A loop proline, set between a methionine and a glycine, is the most distinctive residue of this site on a SnoaL-like domain-containing protein from Actinomycetes. Nearby lie a strand and a helix rich in glycine and alanine.

The target sequence: MTQEELLAVANAYVECYNSDDLATMKTLMSEDVEVTHHNRGVHRIGRDIVFAGKEGAAAVIPDKHFRDRRRIVAFDDVVLIEHTWAATAKADMPGFAKAGESIELELCTVMTIQDGKIVKYDDYG

The starting antibody Fv: VH: EVQLLESGGGLVQPGGSLRLSCAASGFTLEHYVMMWVRQAPGKGLEWVSGIGGGMHNTVYADSVKGRFTISRDNSKNTLYLQMNSLRAEDTAVYYCAYHDGYFPLAFGFNIWGQGTMVTVSS VL: DIQMTQSPSTLSASVGDRVTITCRASQSVDVFLAWYQQKPGKAPKLLIYKSSTLQSGVPSRFSGSGSGTEFTLTISSLQPDDFATYYCQQSISSLTFGQGTKVEIK

Computed backbone of the complex, before any changes:
């Protein structure tokens, strides 16, 4: 894939995330996608499992979004984004937030993209 | 197939200690939020403790803080509950549980073990 | 802690009856409420989460509704397998269960 094609997939994902468009977001991920949130100790393999979690996220952190992008870089089959993730928790999130708490994370998001789909999603921060 | 199997229950005197185990199969428990829930005989359900995935993040009900310690051994895929300074009111069936989604506290528990009985009596 | 109060405590019903159980929270839990079924000697079984979302594999005769402080579990046509104790559980802050509602055959 070209750098333009890689960036298009990554930007489409972020747009779907911020607009809570789970249906379109699901089309951007492979069936066997691997998702890891390294600092929170979350690791999931499989699109159905990942999207069960994203439906739950819509209830607990409905205002979740990425903002303040500082960098986006495409190289090989990878896109890297430096940005802020923010949300307000509507319920307790064990080890992460209390109900009512505003959360901001400075993240490095890394997407591995093959055949127009995200096959691996890693975040650090 | 996902399974949870509790063990280590039994009869213990007040002030005693007991360690419960919850062996997990069919998933890697270190990546999920795991819980202990108890039920006194003839009574309702009471949440006891939880532990987050990856990095240790533990939470406790006020009734057990300072006496109970939740932990896990990732090499054995096993959750533990160390119970110290046991009281008669700790008599219950103890279940381990989790939700196979992302936010188990928000969505309840869809996977449960069969439970192990702890009796605290003189 | 948020207190959860179920009513009734015990309910007698016949196969085919419509059964409604209520759960009241001492303060708002938004939609973060689950319903469980439990039979003697068995672990609880999740029926409903997020107030009204049916857990996979649960019969469609079960439904839930409500938000804030008032919630209901409805069984549209009671079946022999449905005689059990039902618990509500809030999950907004810590976890607390209702005291249970026993559904008995009449």
């Amino acid at each position: 894939m070209t750098q333009e094609e890689l960036l298009a997939v990554a930007n489409a994902y972020v747009e779907c995330y911020n607009s809570d468009d789970l249906a379109t977001m699901k089309t951007l991920m492979s069936e066997d996608v691997e998702v890891t949130h390294h600092n929170r100790g979350v690791h999931r393999i499989g699109r159905d499992i990942v999207f069960a979690g994203k439906e739950g996220a819509a209830a607990v952190i409905p205002d979740k979004h990425f903002r303040d992008r500082r960098r986006i870089v495409a190289f090989d089959d990878v896109v890297l984004i430096e940005h802020t993730w923010a949300a307000t928790a509507k319920a307790d999130m064990p080890g992460f937030a209390k109900a009512g708490e505003s959360i901001e994370l400075e993240l490095c998001t890394v997407m591995t993209i093959q055949d127009g789909k995200i096959v691996k999603y890693d975040d650090y921060g | 197939e996902v399974q949870l199997l509790e063990s280590g229950g039994g009869l213990v005197q007040p002030g005693g200690s007991l360690r419960l185990s919850c062996a997990a199969s069919g998933f890697t428990l270190e990546h999920y939020v795991m819980m202990w829930v108890r039920q006194a005989p003839g009574k309702g359900l009471e949440w006891v403790s939880g532990i987050g995935g990856g990095m240790h993040n533990t939470v406790y009900a006020d009734s057990v803080k300072g006496r109970f310690t939740i932990s896990r051994d990732n090499s054995k895929n096993t959750l533990y509950l160390q119970m110290n300074s046991l009281r008669a009111e700790d008599t219950a069936v103890y279940y381990c549980a989790y939700h196979d989604g992302y936010f188990p506290l928000a969505f309840g528990f869809n996977i449960w073990g069969q439970g192990t009985m702890v009796t605290v009596s003189s | 802690d948020i207190q959860m109060t179920q009513s009734p405590s015990t309910l007698s019903a016949s196969v085919g009856d419509r059964v409604t159980i209520t759960c009241r929270a001492s303060q708002s839990v938004d939609v973060f409420l689950a319903w469980y079924q439990q039979k003697p000697g068995k672990a609880p079984k999740l029926l409903i989460y997020k107030s009204s979302t049916l857990q996979s594999g649960v019969p469609s005769r079960f439904s839930g509704s409500g938000s804030g402080t008032e919630f209901t579990l409805t069984i549209s046509s009671l079946q022999p397998d449905d005689f059990a104790t039902y618990y509500c559980q809030q999950s907004i802050s810590s976890l607390t269960f209702g005291q249970g509602t026993k559904v008995e055959i009449k």

All structures here are computed, and every effect on binding is a prediction drawn from them rather than a measurement. Numbering is sequential along each chain; binder residues carry VH or VL, and the others belong to the target. Each trial is compared with the reference, the best design so far.

The first trial models VH Y102A + VL D30E, which appears to impair binding. In CDR-H3, VH Y102 hydrogen-bonds to H37 and lies against V42 and G53, whereas alanine only grazes G53. VL E30 keeps the salt bridge to K90, so the missing ring is the likelier cause, though the edits are not separated.

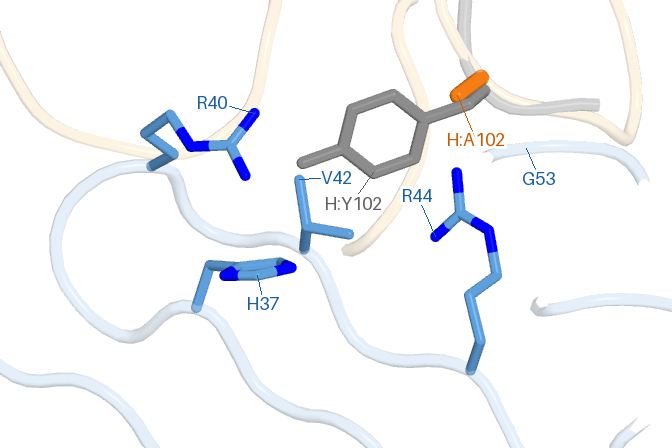
VH Y102A near H37, V42 and G53, with the old side chain gray, the new one orange and target residues blue. Here and below, any dashes link polar atoms that lie close in one sampled model; some don't hold up in repeat predictions, and the text doesn't count them.

The binder bearing VH F107S + VL F32L is predicted to engage the target less tightly than the reference. VH F107 covers helix residues G56 and A59, which serine largely leaves bare. In CDR-L1, VL F32 spans A59, V60, K90 and A91, while leucine retains only A59. Such small target side chains probably leave a surface best covered by broad rings.

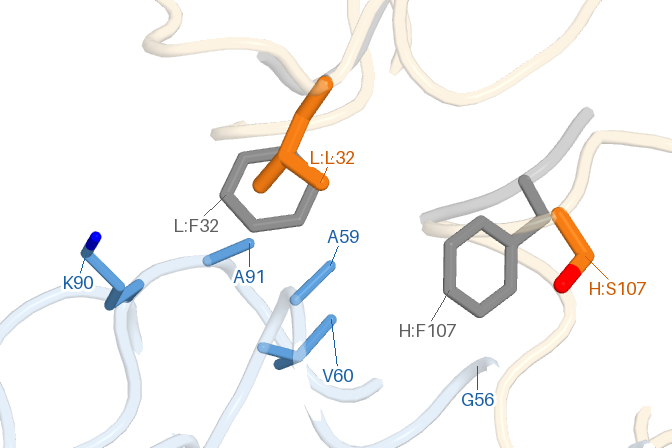
VH F107S + VL F32L beside G56, A59, V60, K90 and A91.

Due to VH L105F + VL S93T, the modeled interaction is severely undermined. VH F105 meets D92 and P94 as the leucine does, and VL T93 sits more firmly against D92. VL K50 loses A59 and VH F107 gains A52, but these shifts do not explain so large a setback.

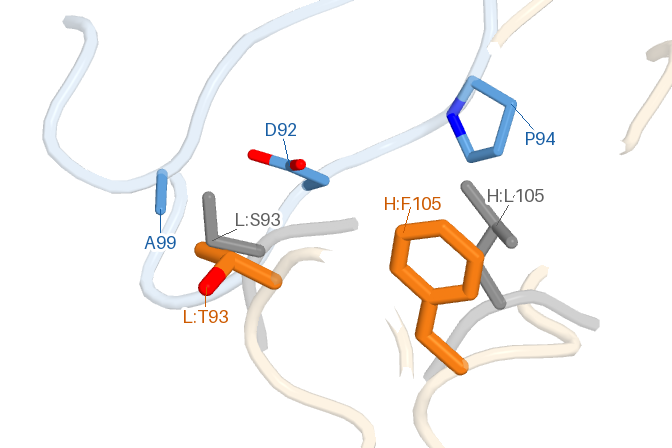
VH L105F + VL S93T beside D92, P94 and A99.

Modeled next is VL K50N, which appears to leave binding about the same. The CDR-L2 lysine rests on A59, and the shorter asparagine only brushes it and G56, while VH Y102 picks up V35 and V50. The lysine contact seems dispensable, but the reference stays.

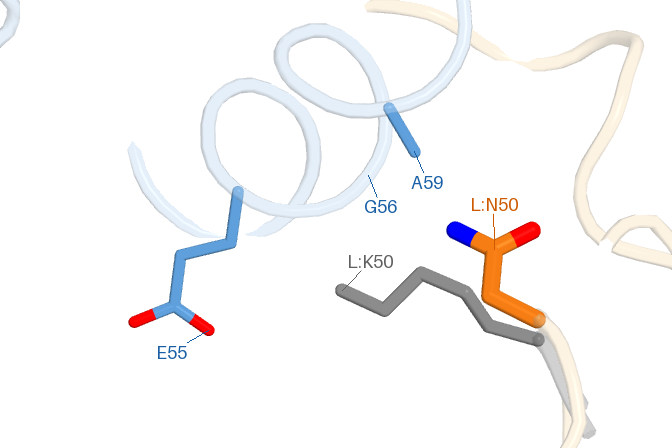
VL K50N near E55, G56 and A59.

With VH G53L + VL F32M, the binder is expected to hold the target far less tightly. No reliable pose emerges, so there are no new contacts to read. In the reference, VH G53 of CDR-H2 skims R40 and G41, and the VL F32 ring bridges helix and loop. Added bulk or the loss of that flat ring could be responsible.

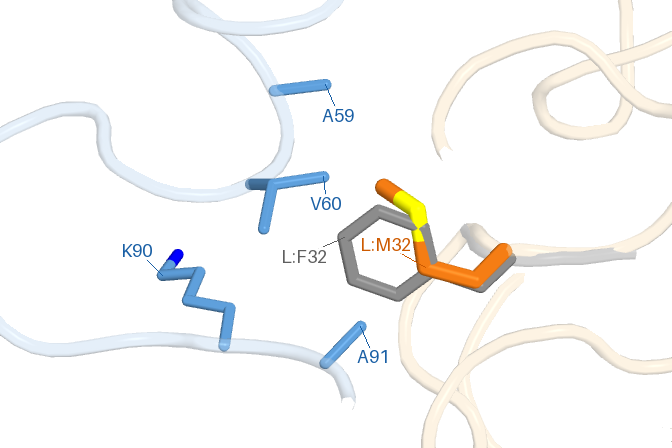
VL F32M laid onto the earlier design's pose, near A59, V60, K90 and A91.

VH G54K + VL F32D greatly weakens the predicted interaction. Again the variant cannot be placed with confidence. Lysine replaces a glycine close to G41, and aspartate substitutes a charge for the ring on A59, V60 and A91. Burying a carboxylate there would plausibly be costly, even with K90 nearby.

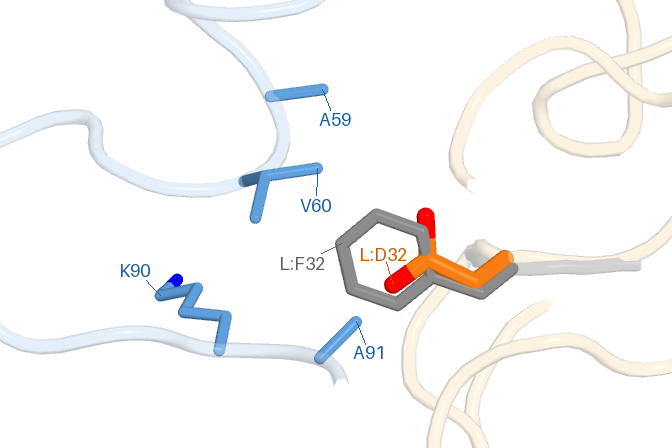
VL F32D laid onto the earlier design's pose, near A59, V60, K90 and A91.

The model of VH L105P + VL I92K suggests enhanced binding. VH P105 keeps P94 and gives up D92. In CDR-L3, VL K92 preserves both the contact with A91 and the main-chain hydrogen bond to D92. Proline may stiffen CDR-H3, and lysine may suit the acidic D92, but the contacts show no clear cause. Both edits enter the reference.

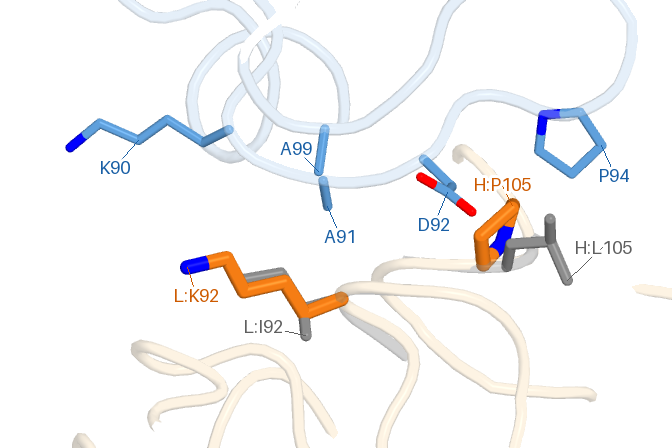
VH L105P + VL I92K beside K90, A91, D92 and P94.

The binder bearing VH Y102D is predicted to engage about as tightly as this new reference. Here the tyrosine rests only on A52, and aspartate exchanges that for a salt bridge to R44. The charge pair may simply compensate for the lost packing. The edit is not kept.

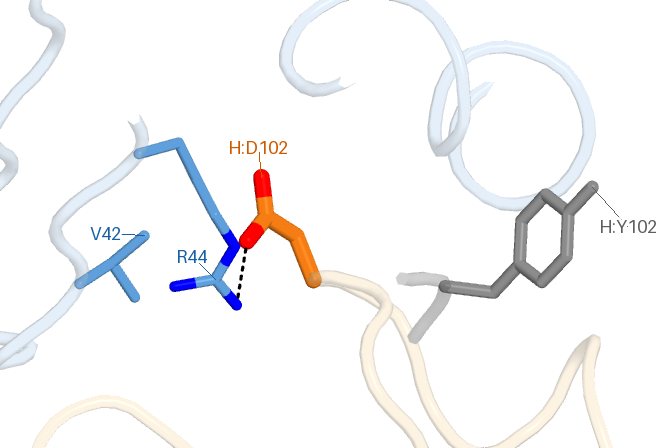
VH Y102D near V42 and R44, with the old binder laid onto the new pose.

Due to VH V33D + VH G53L, the computed interaction is undermined. VH L53 reaches V42, but in CDR-H1 the valine's packing against P94 dwindles to a faint touch with aspartate. A charged group is presumably a poor partner for the proline ring, although the leucine may share the blame.

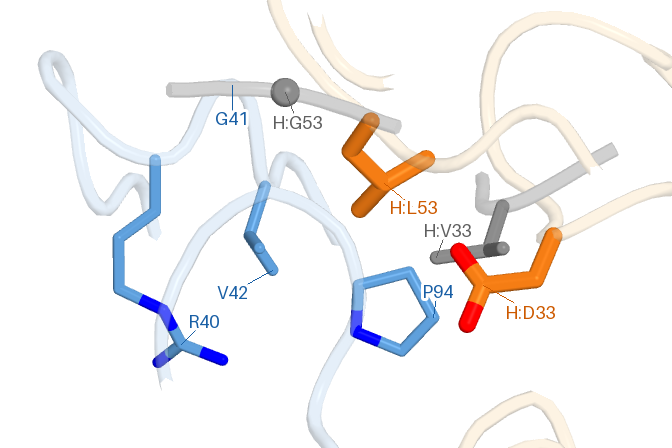
VH V33D + VH G53L near R40, G41, V42 and P94.

When VH F107L + VL F32D is modeled, binding appears badly impaired. The rings covering G56, A59 and V60 are removed together, and no trustworthy pose remains. This fits a preference for aromatic cover over the helix, without showing which loss matters more.

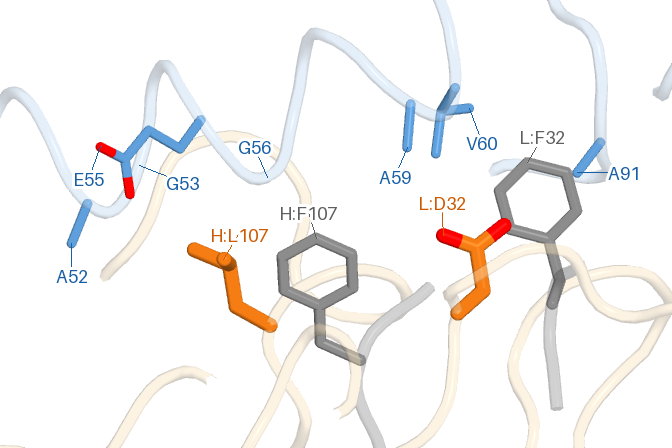
VH F107L + VL F32D with G56, A59, V60 and A91.

The binder carrying VH G101N is expected to grip the target more tightly. The glycine just reaches I49 and G53; asparagine stays as light on both and also brushes A52. Elsewhere, VH N57 settles against G95. The gain belongs to this edit, though it may act indirectly through loop positioning, and the variant becomes the reference.

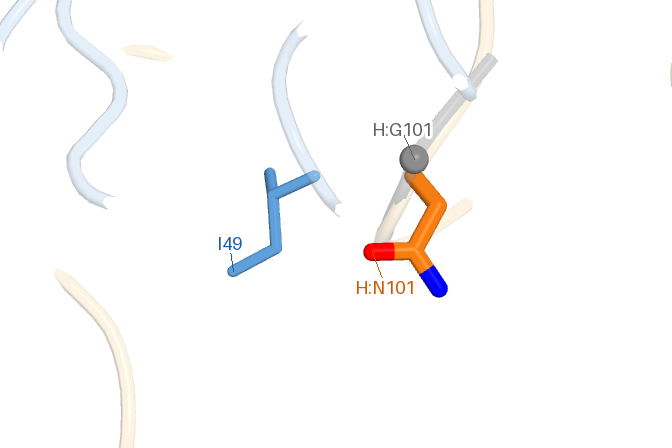
VH G101N beside I49.

With VH M55L, the predicted interaction is essentially undisturbed. Neither methionine nor leucine makes a lasting target contact at this CDR-H2 position, which probably explains the indifference. Methionine stays.

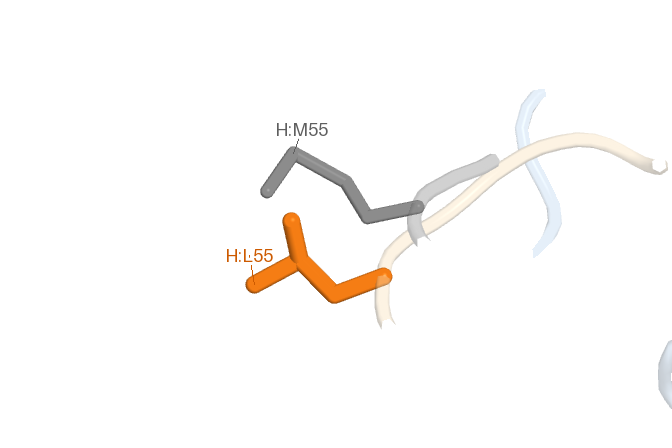
VH M55L, with no target residue close enough to be drawn.

What is modeled here is VH G54N + VH F103L, and it appears to impair binding sharply. VH F103 sits in a hydrophobic patch formed by A57, V60, I61 and M93, whereas leucine merely skims A52 and G56. VH N54 gains a hydrogen bond to the G41 backbone, but VH H31 loses its bonds to G41 and R44, and VH Y32 comes off R44. Both the vacated patch and the disturbed strand contacts probably contribute.

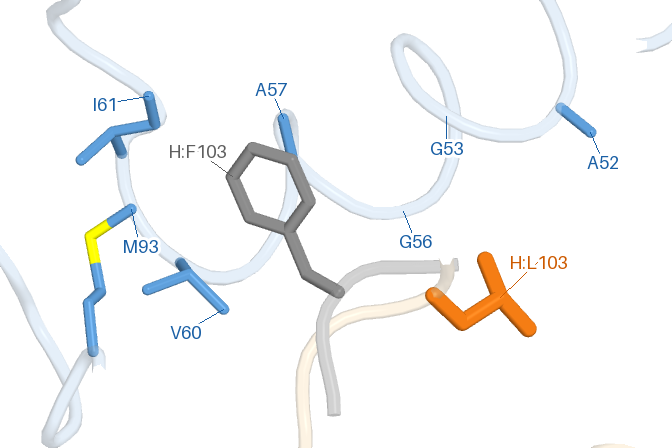
VH F103L among A52, G56, A57, V60, I61 and M93.

The binder bearing VH H56L + VH N57G is predicted to engage more tightly than the reference. VH H56 has no stable partner, while leucine nestles against R40, G95 and F96. VH G57 replaces the asparagine's packing on G95 with a main-chain hydrogen bond, and VH M55 forms another with N39. Glycine may let CDR-H2 approach closely as leucine supplies nonpolar contact. The pair is carried forward.

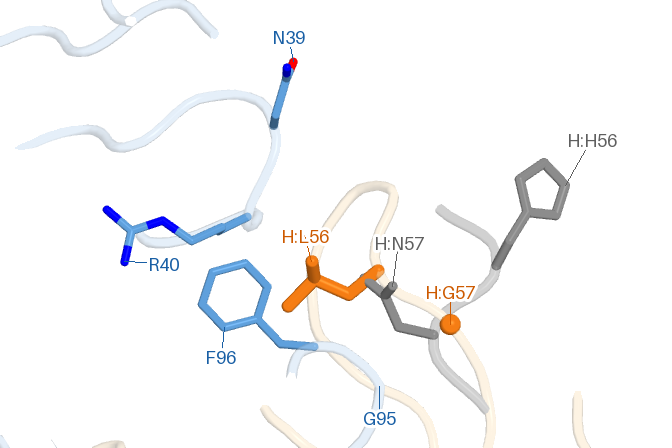
VH H56L + VH N57G near N39, R40, G95 and F96, with the old binder laid onto the new pose.

Owing to VH L56I + VL F32L, the modeled interaction weakens. Isoleucine keeps R40, G95 and F96, but VL L32 loses K90 and scarcely reaches A59, V60 and A91. The lost ring is the more likely explanation, consistent with the earlier leucine at this position.

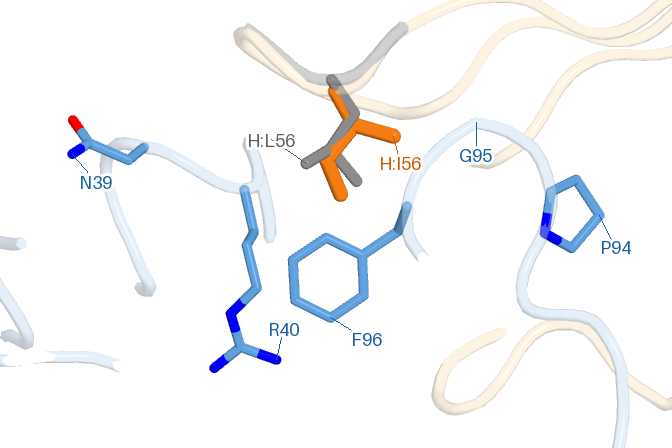
VH L56I beside R40, G95 and F96.

Modeling VH M35D + VH G54I points to greatly impaired binding. VH M35 lies against P94, whereas aspartate finds no steady contact, and VH V33 loses P94 too. VH I54 only grazes R40 and G41, while the bond from VH M55 to N39 and the contact of VH L56 with R40 disappear. Charge beside the proline and bulk within CDR-H2 could each unsettle this region.

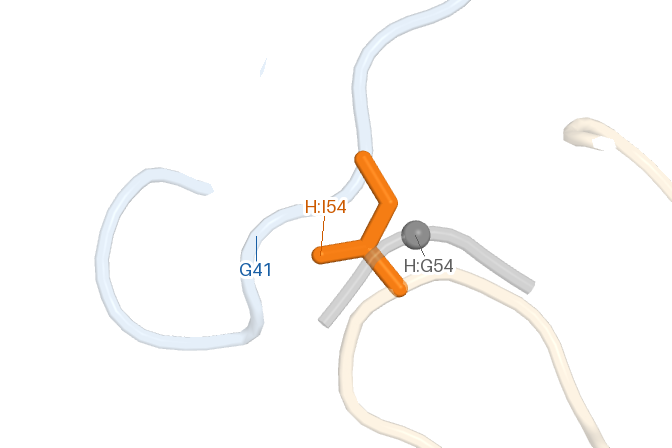
VH G54I beside G41, with the old binder laid onto the new pose.

The best design overall carries VH H56L + VH N57G + VH G101N + VH L105P + VL I92K. It is predicted to bind far better than the start, with a confidently modeled interface.

Its sequence: VH: EVQLLESGGGLVQPGGSLRLSCAASGFTLEHYVMMWVRQAPGKGLEWVSGIGGGMLGTVYADSVKGRFTISRDNSKNTLYLQMNSLRAEDTAVYYCAYHDNYFPPAFGFNIWGQGTMVTVSS VL: DIQMTQSPSTLSASVGDRVTITCRASQSVDVFLAWYQQKPGKAPKLLIYKSSTLQSGVPSRFSGSGSGTEFTLTISSLQPDDFATYYCQQSKSSLTFGQGTKVEIK

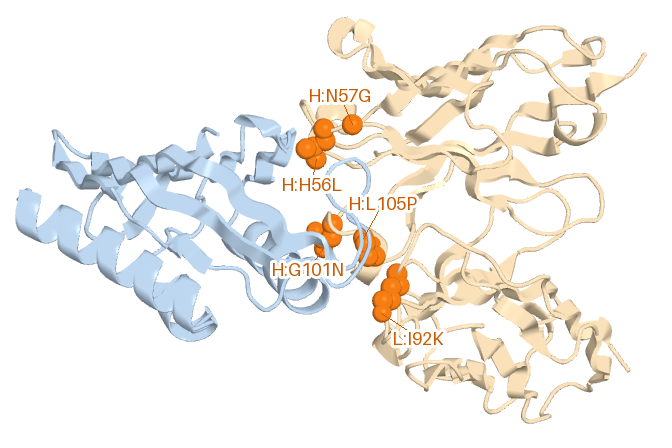
The final complex, with the target pale blue, the binder pale orange and side chains that differ from the start as orange spheres.

The predictions favor aromatic cover over the target's helix: VH F103 in the patch around V60, I61 and M93, VH F107 over G56, and VL F32 reaching from A59 to A91. Around P94 they favor nonpolar side chains, with VH V33 and VH M35 on the proline and VH L56 against G95 and F96. Hydrogen bonds involving backbone secure the edges, linking VH H31 to R44, VH M55 to N39, VH G57 to G95 and VL K92 to D92. Asparagine is preferred at VH 101, as is VH P105 together with VL K92, while VL 50, VH 55 and VH 102 each tolerate a substitution.

The cautions rest on paired edits, but the predictions disfavor shrinking the interface phenylalanines, placing acidic residues against P94, replacing the glycines at VH 53 and VH 54, and combining a large ring at VH 105 with threonine at VL 93.